# Fitting a minibinder to a replication-relaxation protein

A protein surface that mixes oily and charged side chains poses two problems at once: a binder must shield the nonpolar groups from water while leaving the charges solvated or paired. The target here, a replication-relaxation protein from Micrococcaceae (possibly a single domain of it), presents such a surface on its helices and neighboring strands. Every structure and outcome below is computed, with nothing measured in a laboratory.

Target sequence: MWGAYGDSVEYVYQLPRSSARTPDMHCLDVSELWVRLVESNTKLVDGLTFLPEPWSHTKVGHVQLKPDAYIEVGGVSYFLELDRGSEWETQLTAKCRRYIQAIDSGHWPEGRAFPLVLWTVPDDARKRYLDNIIKKLGEQDLFSTVLFSEAAERVVGHAALSQV

Starting binder, 83 residues: EEEEEEEEEEEIFELQMKKQGKNPNEALEKIKKLISMLKKILNEDDEKKKKKNRKKLIEKIHELIMEYGEFAFVMLIKLIKKL

Predicted structure:
């Protein structure tokens, strides 16, 4: 019963205190993404940083960020957010707002770009749903969405463009 | 320096496995087998075989995490970089 709730405010506040620490479907997806990244970018393996939870967790000022993974390849860094399609709009919005709070805090180290928040989604309908949420927040440059099946290619392709 | 960093990381991993009551040599041997599986995938030209082997590898990584925890996955990630 981790991370998947309805609109029950009381149960949401009592159950999810952090990202799930026990292996679950997010853990399977994180490991699959890592394998696909290694396959897609064998030439940059030395330049691939991949930190799963809890090593992806970062505090920026007073804001605690708990991405599913931290990824760095080709000088481009990402906070990974896996959306399997089970979270409500309020929960997705709250996660996005936390990243906005972090960058707006001014506590991210100077000389380092704030990572791009990369959302992976299971299908195009879910991608459009999440894209609409991000559009309403007005911070479209901070977030990127991609189908989970295409995420490794997106990351590798972005790294190649950044080096050119 | 890289050899010293690797030894320190392996010592930390061994301590974590012992805290769980697990055999660290057994865990490391399983990790090395997964590295070998990944290397075979990287060298495979047949996409159908790559997909099959990828699925098997992902299942084995999941088994590793369920048995030894996330530290084992992190160790796998770090050790593959030496290839």
């Amino acid at each position: 019963m981790w991370g998947a709730y309805g609109d029950s405010v009381e149960y949401v506040y009592q159950l999810p205190r952090s990202s799930a620490r026990t292996p679950d479907m997010h853990c399977l997806d994180v490991s699959e993404l890592w394998v696909r990244l290694v396959e897609s970018n064998t030439k940059l393996v030395d330049g691939l940083t991949f930190l799963p939870e809890p090593w992806s967790h970062t505090k920026v000022g007073h804001v605690q960020l708990k991405p599913d993974a931290y990824i760095e390849v080709g000088g481009v860094s990402y906070f990974l957010e896996l959306d399997r399609g089970s979270e409500w709009e309020t929960q997705l919005t709250a996660k996005c707002r936390r990243y906005i709070q972090a960058i707006d805090s001014g506590h991210w180290p100077e000389g380092r770009a704030f990572p791009l928040v990369l959302w992976t989604v299971p299908d195009d309908a879910r991608k459009r749903y999440l894209d609409n949420i991000i559009k309403k927040l007005g911070e479209q440059d901070l977030f990127s969405t991609v189908l989970f099946s295409e995420a490794a290619e997106r990351v590798v392709g972005h790294a190649a463009l950044s080096q050119v | 320096e890289e050899e010293e960093e690797e030894e320190e990381e392996e010592e930390i991993f061994e301590l974590q496995m012992k805290k769980q009551g697990k055999n660290p040599n057994e865990a490391l041997e399983k990790i090395k087998k997964l590295i070998s599986m990944l290397k075979k995938i990287l060298n495979e030209d047949d996409e159908k075989k790559k997909k099959k082997n990828r699925k098997k590898l992902i299942e084995k990584i999941h088994e590793l995490i369920m048995e030894y925890g996330e530290f084992a996955f992190v160790m796998l990630i770090k050790l593959i970089k030496k290839l």

The binder's second, third and fourth helices face the target. Each trial makes one or two replacements in the running best, initially the starting binder, and is compared with it.

## Trial 1: isoleucine 41 to leucine and valine 74 to leucine

Together, these replacements are predicted to improve binding. In helix 2, Leu41 rests against the target's Glu39, as isoleucine did. In helix 4, Leu74 keeps valine's contact with the target's Trp55 but loses Pro52. The contacts offer no clear explanation, although leucine generally suits a helix better than either β-branched residue. Neither replacement can be credited alone, and both enter the running best.

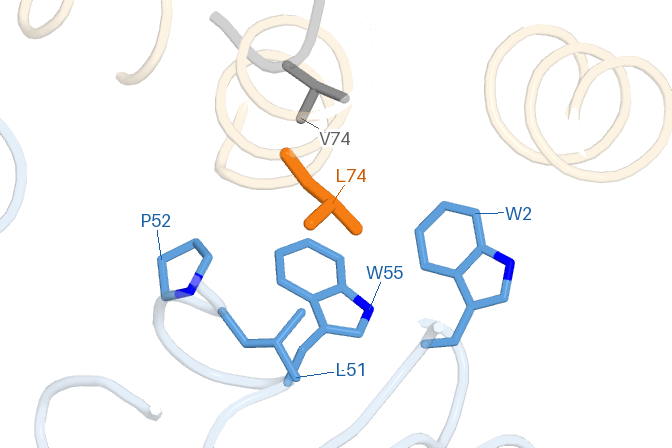
Valine 74 to leucine near the target's Pro52 and Trp55, with the old side chain gray, the new one orange and target residues blue. Only one of the repeated predictions is pictured each time, with dashes for its possible hydrogen bonds; only those that persist from model to model count as bonds in the text.

## Trial 2: glutamate 70 to valine

Predicted binding stays about the same. Both side chains lie against the target's Trp55 from helix 4, which suggests that this contact does not need a charge. Glu70 stays.

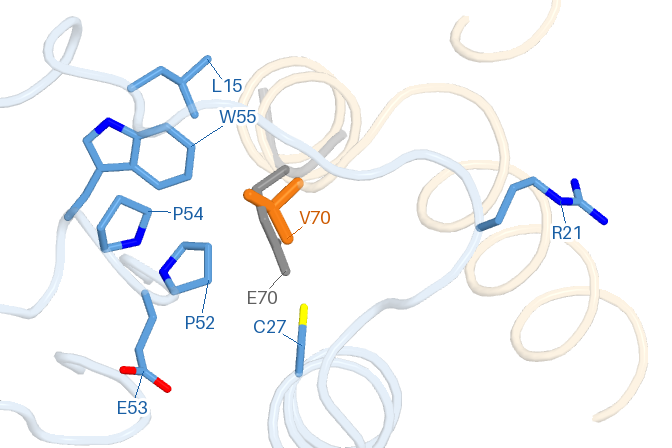
Glutamate 70 to valine, with the target's Pro52, Glu53 and Trp55.

## Trial 3: histidine 62 to alanine

This replacement is predicted to improve binding. In helix 3, histidine touches the target's Pro23 and Leu28. Alanine keeps both, adds Cys27, and hydrogen-bonds through its backbone to Ser31. The binder's Ile58 and Ile61 also gain contact with Ser31 as its Phe73 loses it, and its Glu70 reaches the target's Glu53. Removing the bulky ring probably lets the helices settle closer together. Ala62 joins the running best.

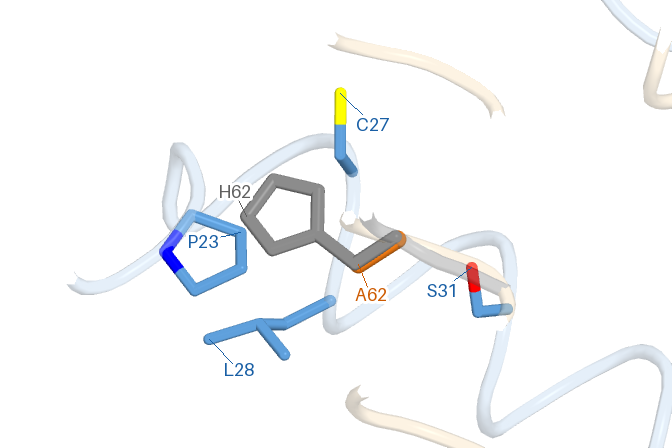
Histidine 62 to alanine, with the old binder overlaid on the new pose beside the target's Pro23, Cys27, Leu28 and Ser31.

## Trial 4: lysine 50 to arginine

Little changes in predicted binding. Either residue forms a salt bridge from helix 3 to the target's Glu39, so the two positive groups appear interchangeable. Lys50 is retained.

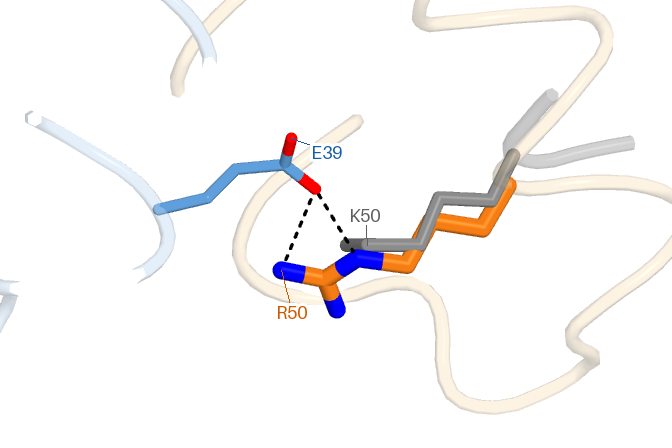
Lysine 50 to arginine, beside the target's Glu39.

## Trial 5: leucine 42 to histidine

Histidine here is predicted to impair binding. Leucine, in helix 2, nestles against the target's Val38 and Glu39. Histidine trades that packing for a hydrogen bond to the Glu39 backbone, while the binder's Ile58 gains the target's Leu28. The new bond apparently fails to repay the lost nonpolar contact, and Leu42 stays.

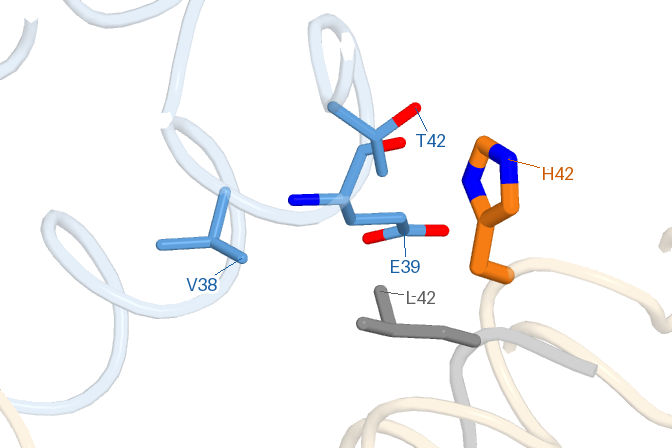
Leucine 42 to histidine, with the target's Val38, Glu39 and Thr42.

## Trial 6: glutamate 70 to tyrosine

The prediction is essentially unchanged. Glutamate touches the target's Glu53 and Trp55, whereas tyrosine touches Pro52 and Trp55 and hydrogen-bonds to His26. Meanwhile, the binder's Ile77 loses Pro52, so gains and losses may cancel. The running best keeps Glu70.

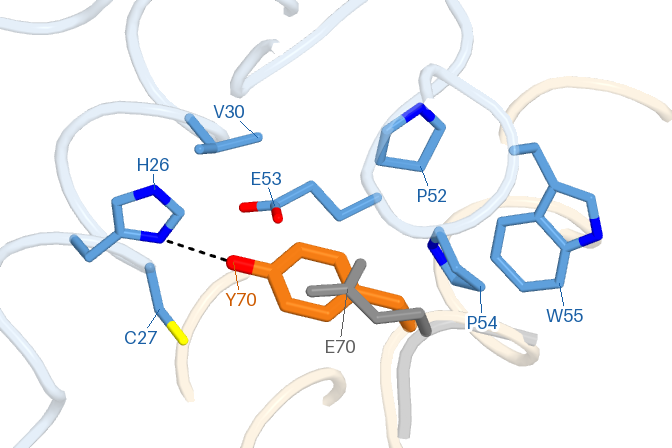
Glutamate 70 to tyrosine, among the target's His26, Pro52, Glu53 and Trp55.

## Trial 7: isoleucine 58 to tyrosine

Binding is predicted to be much as before. From helix 3, isoleucine meets the target's Ser31, Glu32 and Val35, and tyrosine keeps the first two. The ring seems to be accommodated without benefit, and Ile58 remains.

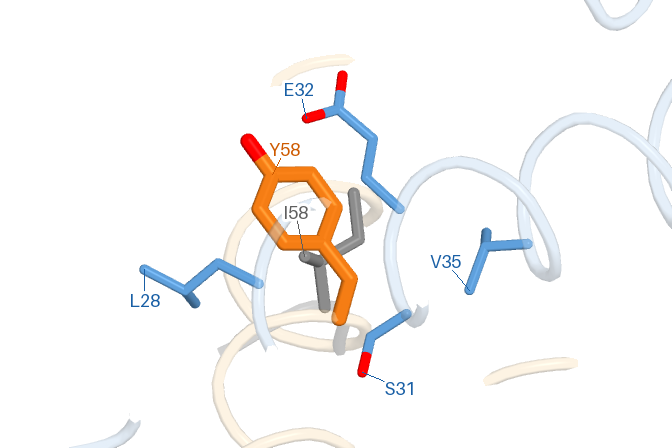
Isoleucine 58 to tyrosine, facing the target's Ser31, Glu32 and Val35.

## Trial 8: isoleucine 58 to tyrosine and glutamate 63 to isoleucine

The pair is predicted to impair binding. Tyr58 again loses the target's Val35. Also in helix 3, Ile63 presses on the target's Pro23, which glutamate only grazes. Since Tyr58 alone is neutral, the cost probably comes from Ile63 or the combination, though the added contact does not explain it. Neither is kept.

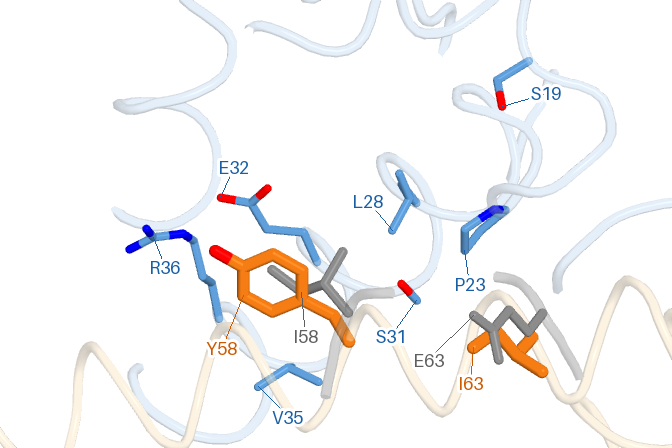
Isoleucine 58 to tyrosine and glutamate 63 to isoleucine, with the target's Pro23, Ser31, Glu32 and Val35.

## Trial 9: leucine 42 to asparagine

The model predicts that asparagine impairs binding. It keeps leucine's contact with the target's Glu39 but loses Val38. Along binder helix 3, Arg54, Ile58 and Ala62 also give up packing against the target's Glu39, Ser31 and Cys27, respectively. Both polar residues tried at position 42 abandon Val38, suggesting that it needs a nonpolar partner. Leu42 is retained.

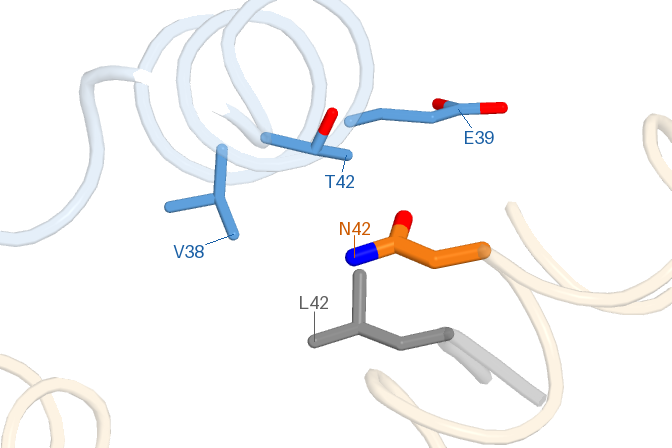
Leucine 42 to asparagine, near the target's Val38, Glu39 and Thr42.

## Trial 10: isoleucine 61 to alanine and isoleucine 77 to valine

These replacements are predicted to impair binding severely. In helix 3, Ile61 lies against the target's Ser31 and Trp34, while alanine merely brushes Ser31. In helix 4, Ile77 spans the target's Trp34, Phe50 and Pro52, while valine reaches only Trp34. Shortening both probably leaves this hydrophobic patch poorly filled, though their shares of the loss cannot be separated. Both isoleucines stay.

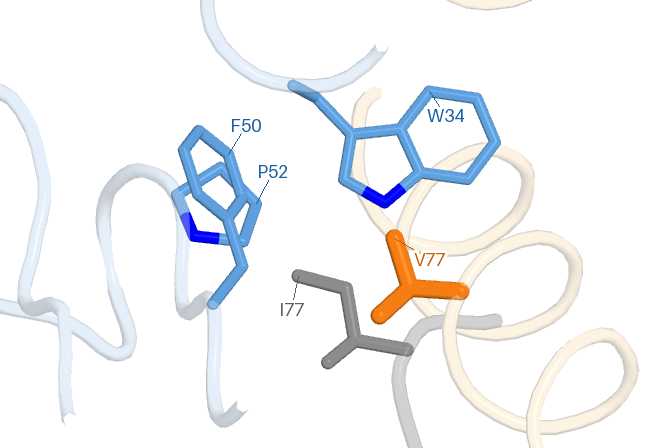
Isoleucine 77 to valine, with the target's Trp34, Phe50 and Pro52.

## Trial 11: phenylalanine 71 to histidine

No appreciable change in binding is predicted. Either ring leans on the target's Trp55 from helix 4, so this position seems to tolerate a more polar aromatic group. Phe71 remains.

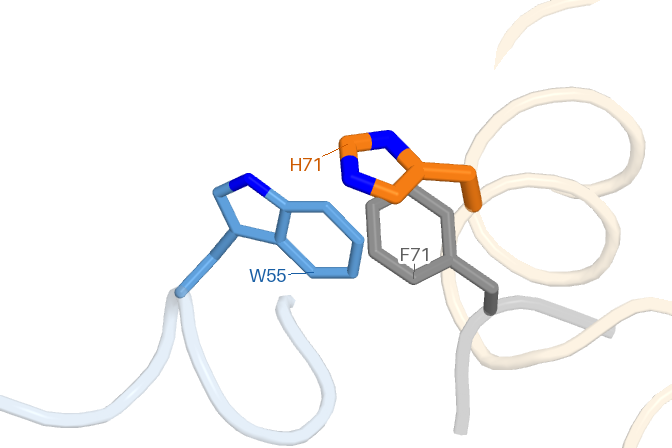
Phenylalanine 71 to histidine, beside the target's Trp55.

## Trial 12: isoleucine 58 to tyrosine and isoleucine 65 to tyrosine

A large impairment of binding is predicted. Tyr58 holds the target's Glu32 and Val35 but loses Ser31, while Tyr65, further along helix 3, touches Cys27 as isoleucine does. The binder's Glu70 gains the target's Pro54, and its Leu41 loses Glu39. Because Tyr58 alone is tolerated, the ring at 65, or the two rings together, may hold the helices apart. Neither is carried forward.

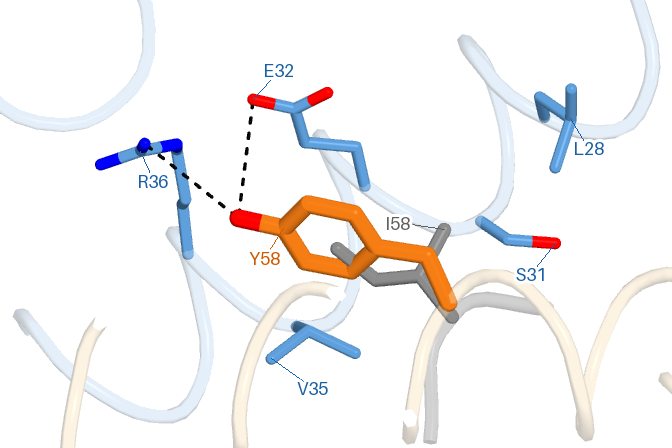
Isoleucine 58 to tyrosine, shown with the target's Ser31, Glu32 and Val35.

## Trial 13: lysine 81 to alanine

Predicted binding holds roughly steady. Lysine hydrogen-bonds from helix 4 to the backbone of the target's Leu48, whereas alanine makes no lasting contact. The binder's Glu70 also loses the target's Glu53. The lysine's bond may be worth little because water can substitute for it. The running best keeps Lys81.

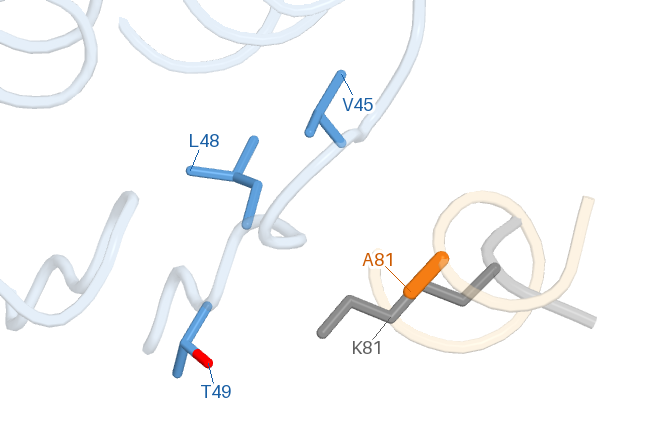
Lysine 81 to alanine, near the target's Leu48 and Thr49.

## Trial 14: arginine 54 to phenylalanine

This replacement is predicted to impair binding. Arginine, in helix 3, forms a salt bridge with the target's Glu39, despite lying against the like-charged Arg36. Phenylalanine touches the target's Glu32, Val35 and Arg36 but cannot pair with a charge. The binder's Leu41 and Ile58 also lose Glu39 and Val35, respectively. The ring's packing apparently cannot offset these losses, so Arg54 stays.

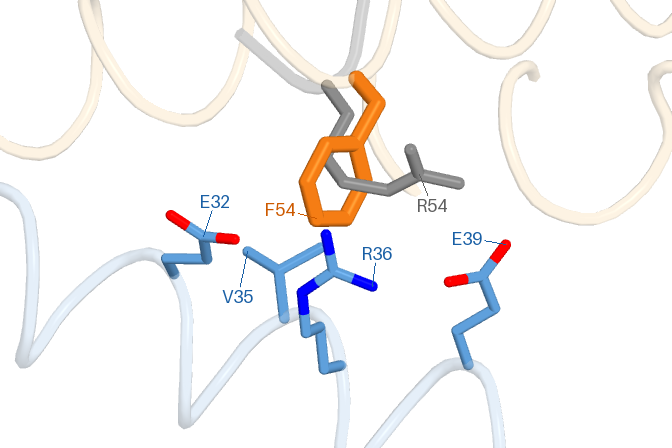
Arginine 54 to phenylalanine, among the target's Glu32, Val35, Arg36 and Glu39.

## Trial 15: arginine 54 to lysine and leucine 57 to asparagine

In combination, the two are predicted to impair binding. Lys54 preserves the salt bridge to the target's Glu39 and touches Val35, still close to Arg36. One turn along helix 3, Asn57 gives up leucine's contact with Val35. The binder's Lys50 gains packing against Glu39, while its Leu41 loses that contact and its Leu38 loses the target's Val38. Weaker nonpolar packing is a plausible cause, but neither replacement is tested alone. Both are discarded.

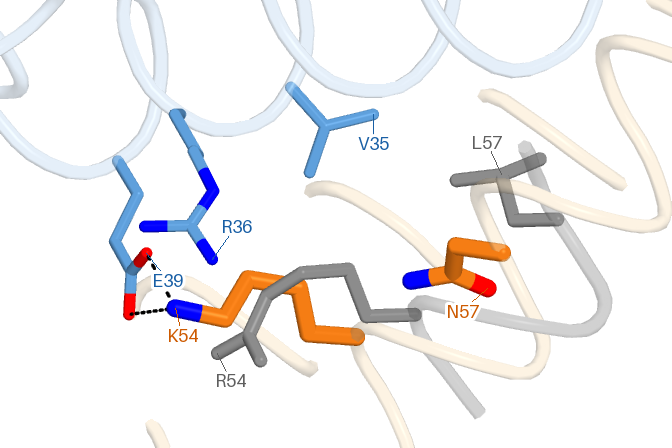
Arginine 54 to lysine and leucine 57 to asparagine, with the target's Val35, Arg36 and Glu39.

## What the target wants from a binder

The best design overall comes from trial 3 and carries Leu41, Ala62 and Leu74. It is predicted to bind better than the starting design, and its interface is modelled with confidence.

Final binder: EEEEEEEEEEEIFELQMKKQGKNPNEALEKIKKLISMLKKLLNEDDEKKKKKNRKKLIEKIAELIMEYGEFAFLMLIKLIKKL

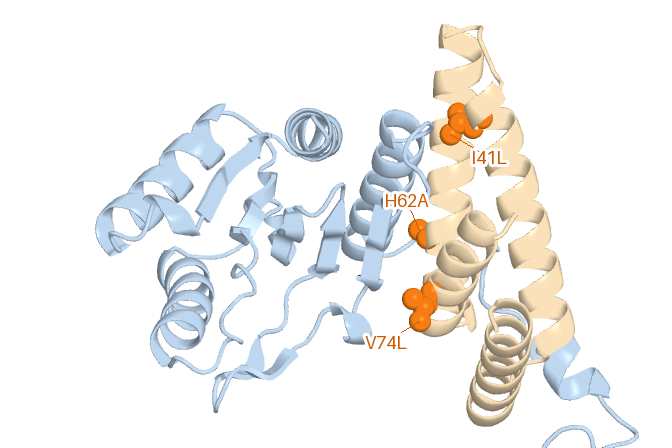
The final complex, with the target pale blue, the binder pale orange and the side chains that differ from the start as orange spheres.

The predictions favor a well-filled hydrophobic center. The binder's Ile61 and Ile77 surround the target's Trp34, together with Leu38, Phe73, Leu76 and Ile80, which no trial varies. They also favor a small residue at binder position 62, opposite the target's Cys27 and Ser31, and nonpolar Leu42 against its Val38. Leucines at 41 and 74 are supported as a pair. Near the target's Glu39, the favored arrangement keeps Arg54 with Leu57 beside it, and either lysine or arginine serves at 50.

Binder positions 70, 71 and 81 tolerate the replacements tried, as does 58 when changed alone. The predictions argue against polar residues at 42, phenylalanine at 54, lysine at 54 combined with asparagine at 57, and isoleucine at 63 combined with tyrosine at 58. Above all, they disfavor shortening 61 and 77 together or placing tyrosines at both 58 and 65.